User: A tryptophan in a target loop, wedged in sequence between an aspartate and a proline, stands out at this site. The target is a gliding motility-associated C-terminal domain-containing protein from Flectobacillus, or perhaps one domain of it.

Target sequence: MNTFTPNEDGINDFWDLSDITTSFPNASVKLFNRWGNEVFNTNDYASNPFKGIIDDKEVKSSTYYYVIEIRKDWPTLTGYLTVIK

Starting nanobody, numbered sequentially rather than by an antibody scheme: QVQLVESGGGSVQAGGSLRLSCAASGNVSSVLIYGWFRQGPGKEREGVASIRTSDGSTYYTDSVKGRFTISQDNAKNTIYLQMNSLKPEDTAMYFCAGIAPNLDSGRVLIFRLYWGRGTQVTVSS

Where do the two meet?

Advisor: That tryptophan, target W74, lies against binder I33, F37, S50 and Y59. The binder's CDR3 runs past the target's N-terminus, short helix and strand residues Y66 and I68. All structures and outcomes here are model predictions, untested by experiment. Swaps are in the binder, the residues they touch are the target's, and the baseline is the best design so far.

User: L113 in CDR3 touches F24 and hydrogen-bonds to D19 through its backbone. Which is predicted to bind more tightly, L113V or the starting design?

Advisor: L113V, which becomes the baseline. Valine keeps those contacts and adds I20 and S23, while binder W115 gains a hydrogen bond to S23. The shorter side chain probably lets the helix sit closer.

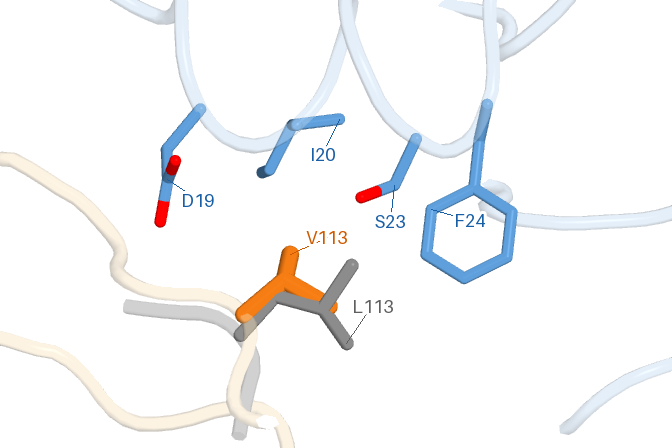
L113V beside target D19, I20, S23 and F24, with old side chains gray, new ones orange and target residues blue. Here and below, any dashes link polar atoms that lie close in one sampled model; a bond that most other predictions lack is treated as absent in the text.

User: In CDR3, L103 rests on M1 and I110 grazes D16. Do L103F and I110V make a better binder?

Advisor: No, a worse one by prediction, so the baseline stays. V110 still grazes D16, but F103 finds no steady partner. Losing M1 may outweigh small gains nearby, though neither swap is isolated.

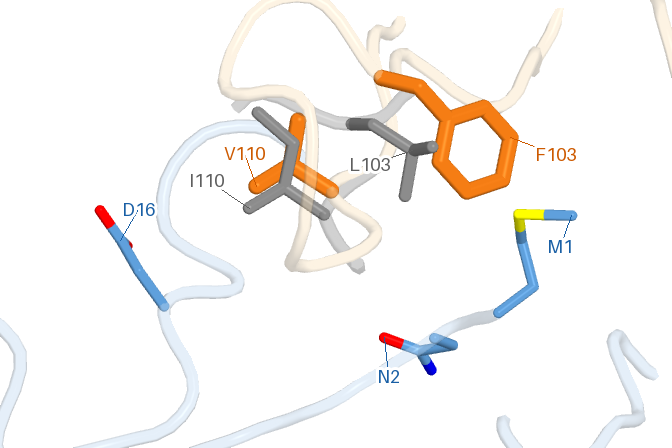
L103F and I110V with target M1, N2 and D16.

User: Also in CDR3, V108 touches N12, while L109 lies against N2 and Y66 with a backbone bond to W15. How do V108Q and L109F alter recognition?

Advisor: Predicted recognition improves, and both enter the baseline. Q108 hydrogen-bonds to T5, including its backbone. F109 adds packing on T3 and W15 and makes a backbone bond to T3, which binder R107 loses. An amide plausibly suits the polar loop, and a ring its aromatic neighbours, but their shares are unresolved.

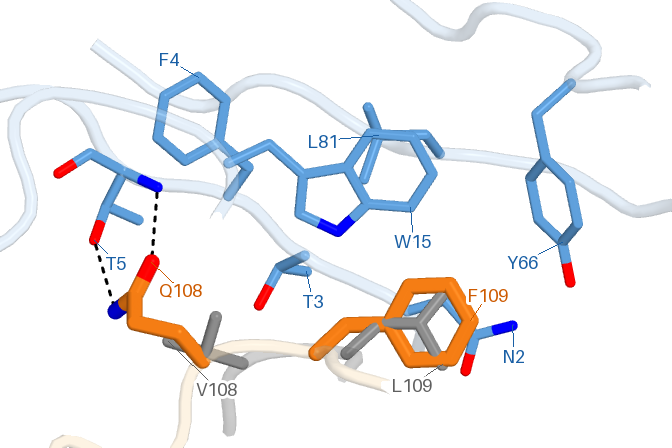
L109F and V108Q with target N2, T3, F4, T5, W15, Y66 and L81.

User: In CDR1, L32 touches L77. Neither V28 nor, in this baseline, L103 has a steady contact. How does the design with V28I, L32Y and L103R stack up?

Advisor: Ahead on predicted binding, and all three carry forward. I28 has no steady partner, Y32 stays on L77, and R103 hydrogen-bonds to the M1 backbone. Arginine's reach may help tether the N-terminus, though the gain belongs to the set.

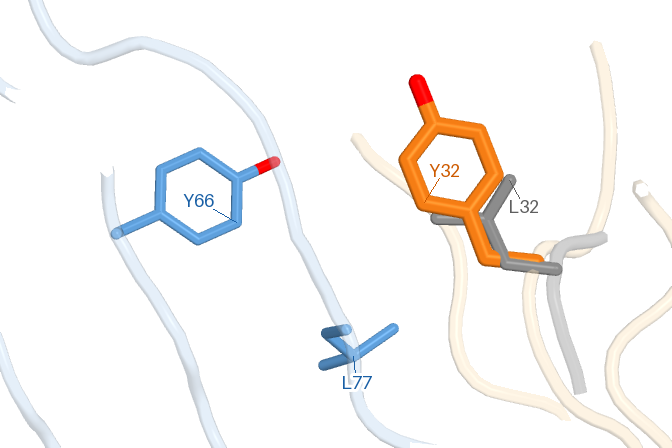
L32Y with target Y66 and L77.

User: T58 in CDR2 only brushes P75. Does T58I enhance affinity?

Advisor: No, predicted affinity is comparable, and the baseline keeps threonine. Isoleucine makes no lasting contact, so its added hydrophobic surface apparently has nothing to bury against.

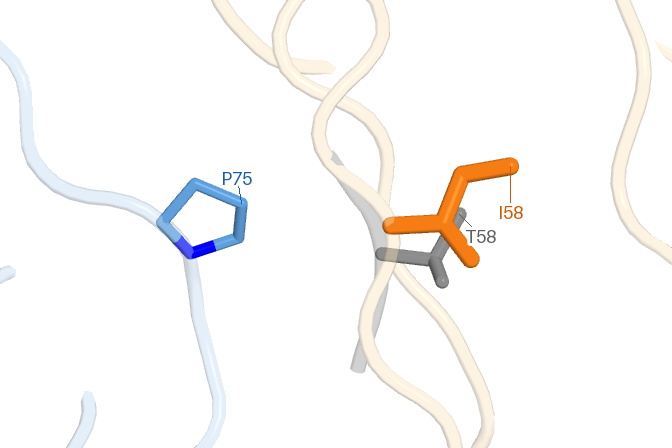
T58I near target P75.

User: F109 sits against N2, W15 and Y66, I110 against D16, and F111 among I20, Y66, I68 and L77. What happens to affinity with F109Y, I110K and F111M?

Advisor: Predicted affinity falls sharply. K110 forms a salt bridge with D16, but Y109 touches only M1, without the backbone bonds to T3 and W15, and M111 loses I68 and L77. An added charge pair seems unable to make up for so much disturbed packing.

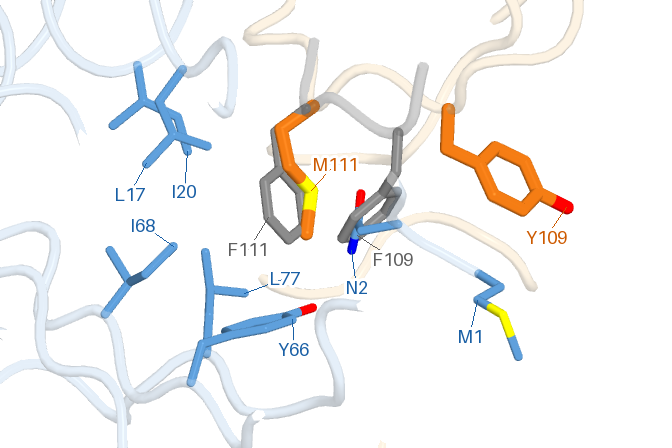
F111M and F109Y with target M1, N2, L17, I20, Y66, I68 and L77.

User: Q108 hydrogen-bonds to the T5 backbone. Between Q108A and the baseline, which should bind more tightly?

Advisor: The baseline, in the predictions. Alanine merely skims T3, and binder R103 switches from M1 to N2. This lone swap suggests that glutamine contributes, probably through a hydrogen bond that a methyl group cannot make.

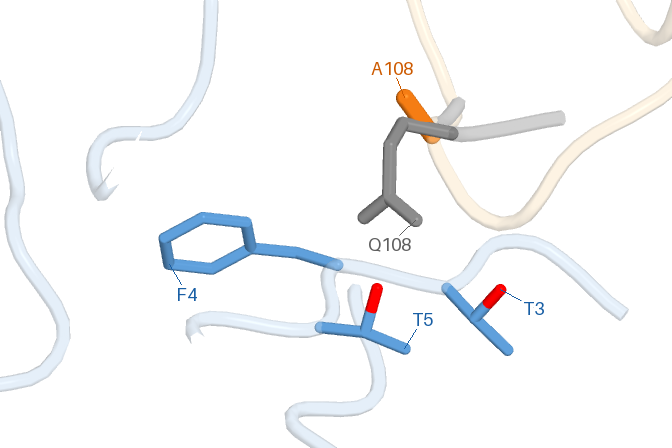
Q108A with target T3, F4 and T5.

User: In CDR2, S50 touches W74, and R52 lies on P75 while hydrogen-bonding to T76. Do S50T and R52F, together with Q108S at the T5 contact, improve the binder?

Advisor: No, it is predicted to be far worse. S108 keeps the T5 bond and adds F4, and T50 still touches W74. F52 retains P75 but cannot hydrogen-bond to T76, and binder I33 loses W74. A loosened grip on this loop is a likely cause, though no swap is isolated.

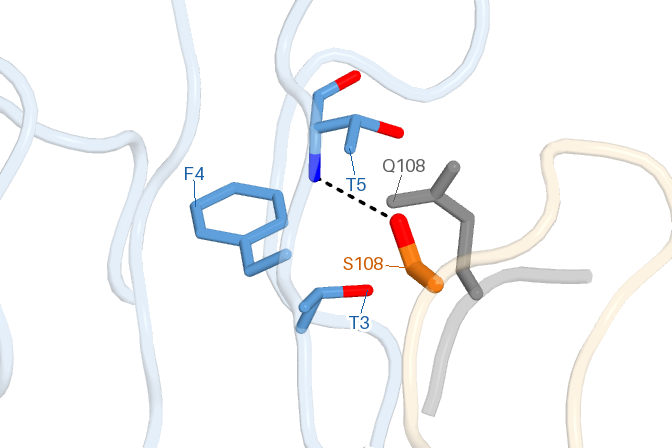
Q108S with target T3, F4 and T5.

User: R103 bonds to the M1 backbone. How does R103Y change recognition?

Advisor: Predicted recognition worsens. Tyrosine loses that bond and only grazes N2. A long, flexible hydrogen-bond donor probably suits the chain's end better than a rigid ring.

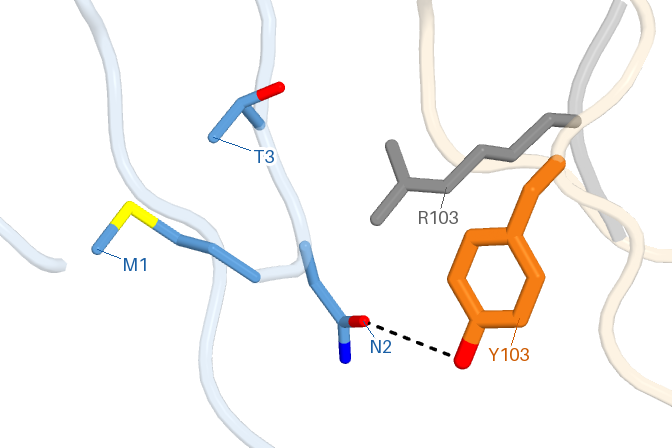
R103Y with target M1, N2 and T3.

User: S50 touches W74, F109 lies by W15 and Y66, and I110 meets D16. Where do S50E, F109W and I110P leave the design?

Advisor: Far behind the baseline on predicted binding, with no reliable docking from which to read contacts. A charge beside W74, a larger ring at 109 or proline's backbone constraint could each be responsible.

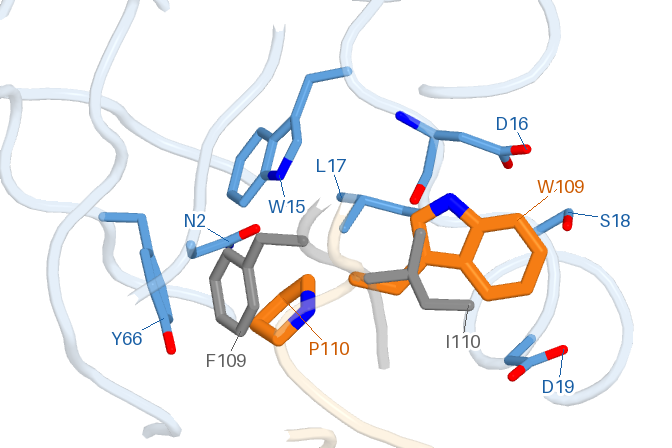
F109W and I110P with target N2, W15, D16, L17, S18, D19 and Y66.

User: F111 contacts I20, Y66, I68 and L77. Is affinity enhanced by F111A?

Advisor: No, predicted affinity is greatly diminished, and the complex has no dependable arrangement. Removing this ring alone is enough, which suggests that it anchors CDR3 by filling the hydrophobic pocket between the target's helix and strands.

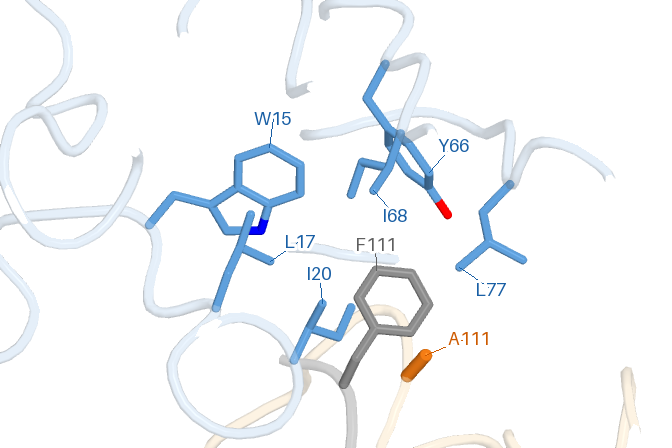
F111A with target W15, L17, I20, Y66, I68 and L77.

User: S57 in CDR2 touches P75, and F109 makes backbone bonds to T3 and W15 besides its ring contacts. What do S57D and F109P do to affinity?

Advisor: It falls in the predictions. D57 stays on P75, but P109 trades its old partners for D16. Binder I110 picks up W15, while R103 and Q108 lose their bonds to M1 and T5. Proline has neither an aromatic ring nor a backbone NH, which may explain the rearrangement, although S57D could contribute.

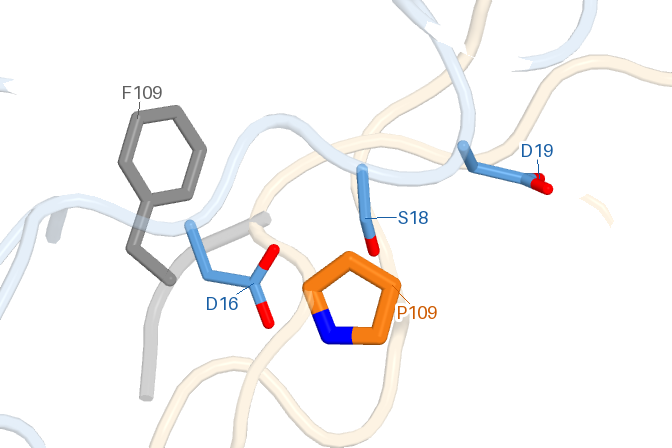
F109P with target D16, S18 and D19, the old binder laid onto the new pose.

User: R52 holds P75 and T76, Y59 in CDR2 lies against D73 and W74, and V113 meets D19, I20 and F24. Which binds more tightly, the baseline or a design with R52F, Y59W and V113T?

Advisor: The baseline, by a wide predicted margin. The variant cannot be placed with confidence, so any explanation is tentative. Phenylalanine again removes the donors for T76, but a bulkier ring at 59 or a hydroxyl beside I20 and F24 might also hurt.

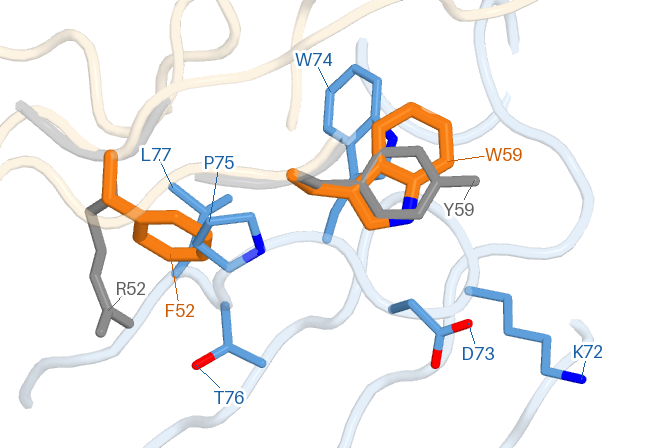
Y59W and R52F with target K72, D73, W74, P75, T76 and L77, the variant laid onto the earlier design's pose.

User: F111 occupies its pocket, and neighbouring R112 just reaches D19. Do F111K and R112Y give a better binder?

Advisor: No, the prediction is far worse, with no trustworthy binding position. Lysine would bring a charge into a hydrophobic pocket, which fits the alanine result, though R112Y's part is unknown.

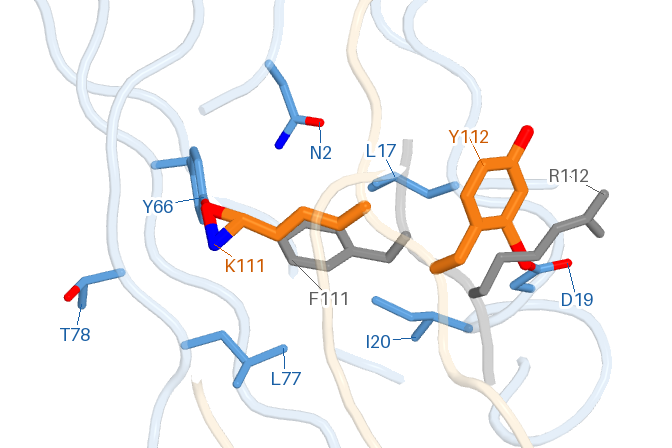
F111K and R112Y with target N2, L17, D19, I20, Y66, L77 and T78.

User: R103 bonds to M1, Q108 bonds to T5, and V113 nestles against I20 and F24. How is recognition affected by R103P, Q108G and V113G?

Advisor: It worsens greatly in the model, and the binder shifts. P103 has no stable contact, G108 barely reaches D19, and G113 makes backbone bonds to D19 and S23 without valine's packing. Binder I33 loses L77, and F37 loses F24. Stripping these side chains and altering backbone flexibility probably unseats CDR3.

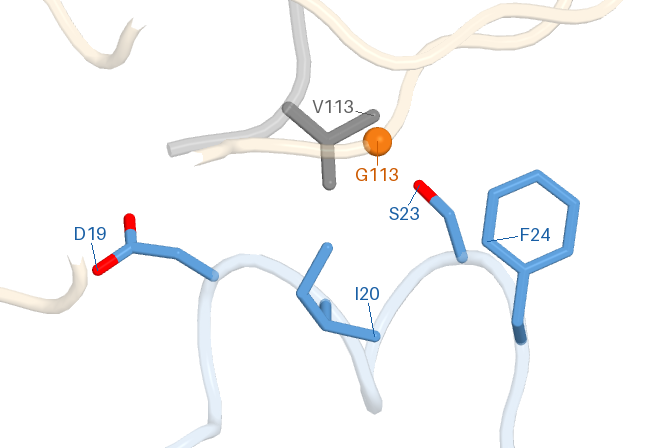
V113G with target D19, I20, S23 and F24.

User: G35 in CDR1 skims W74, I99 in CDR3 touches I70 and L77, and F111 spans I20, Y66, I68 and L77. How does a design with G35A, I99W and F111I compare?

Advisor: It trails the baseline on predicted binding. A35 settles against W74, and W99 reaches F24, I70 and W74 but leaves L77. I111 touches L17, I20 and L77, missing Y66 and I68, and binder Q108 loses its T5 bond. The new packing may not repay a less completely filled pocket.

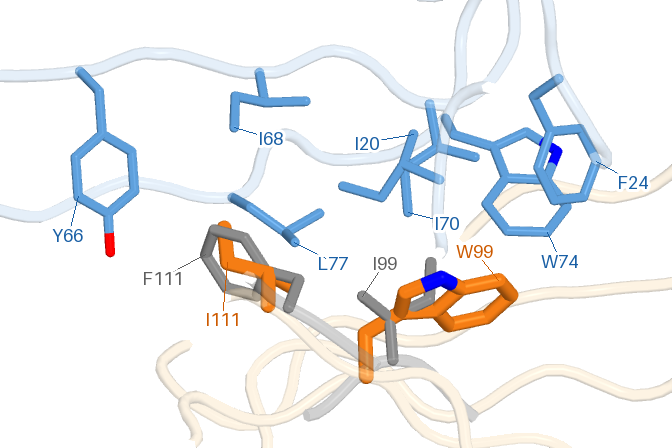
F111I and I99W with target I20, F24, Y66, I68, I70, W74 and L77.

User: I33 in CDR1 bridges W74 and L77, Q108 bonds to T5, and V113 lies against the helix. Do I33Y, Q108G and V113D raise affinity?

Advisor: No, predicted affinity drops steeply, and the placement is too uncertain to show contacts. Tyrosine may crowd W74, glycine removes the amide, and aspartate would put a negative charge near D19 and hydrophobic I20. Their effects cannot be separated.

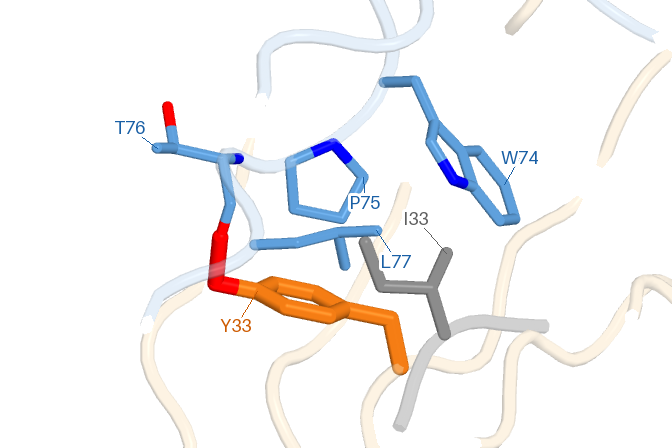
I33Y with target W74, P75, T76 and L77.

User: Which design comes out best overall?

Advisor: The one carrying V28I, L32Y, L103R, V108Q, L109F and L113V. It is predicted to bind far better than the start, with a confidently modelled interface.

Its sequence: QVQLVESGGGSVQAGGSLRLSCAASGNISSVYIYGWFRQGPGKEREGVASIRTSDGSTYYTDSVKGRFTISQDNAKNTIYLQMNSLKPEDTAMYFCAGIAPNRDSGRQFIFRVYWGRGTQVTVSS

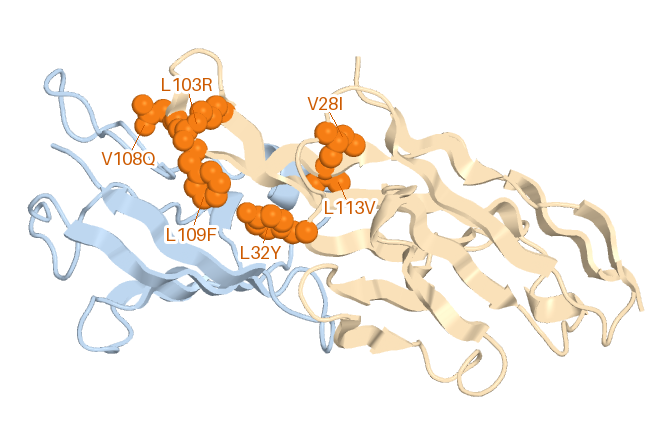
The whole final complex, target pale blue and binder pale orange, with side chains that differ from the start as orange spheres.

User: What does this target want from a binder?

Advisor: The predictions favor a hydrophobic centre with hydrogen bonds at its edges. The clearest need is binder F111, an aromatic ring among target I20, Y66, I68 and L77. Compact V113 suits the helix, while long polar R103 and Q108 reach the target backbone at M1 and T5. Single swaps support each of these.

Evidence from combined swaps also favors F109 beside target W15 and Y66, and R52 as a donor to T76. Binder I33, F37, S50 and Y59 surround target W74, and Y32 and I99 cover L77, though their individual contributions remain unresolved.

The predictions argue against shrinking 111, or putting tyrosine at 103 or alanine at 108. More tentatively, they disfavor charges against hydrophobic patches, proline or glycine at CDR3 contacts, and giving up R52's hydrogen bonds for a ring.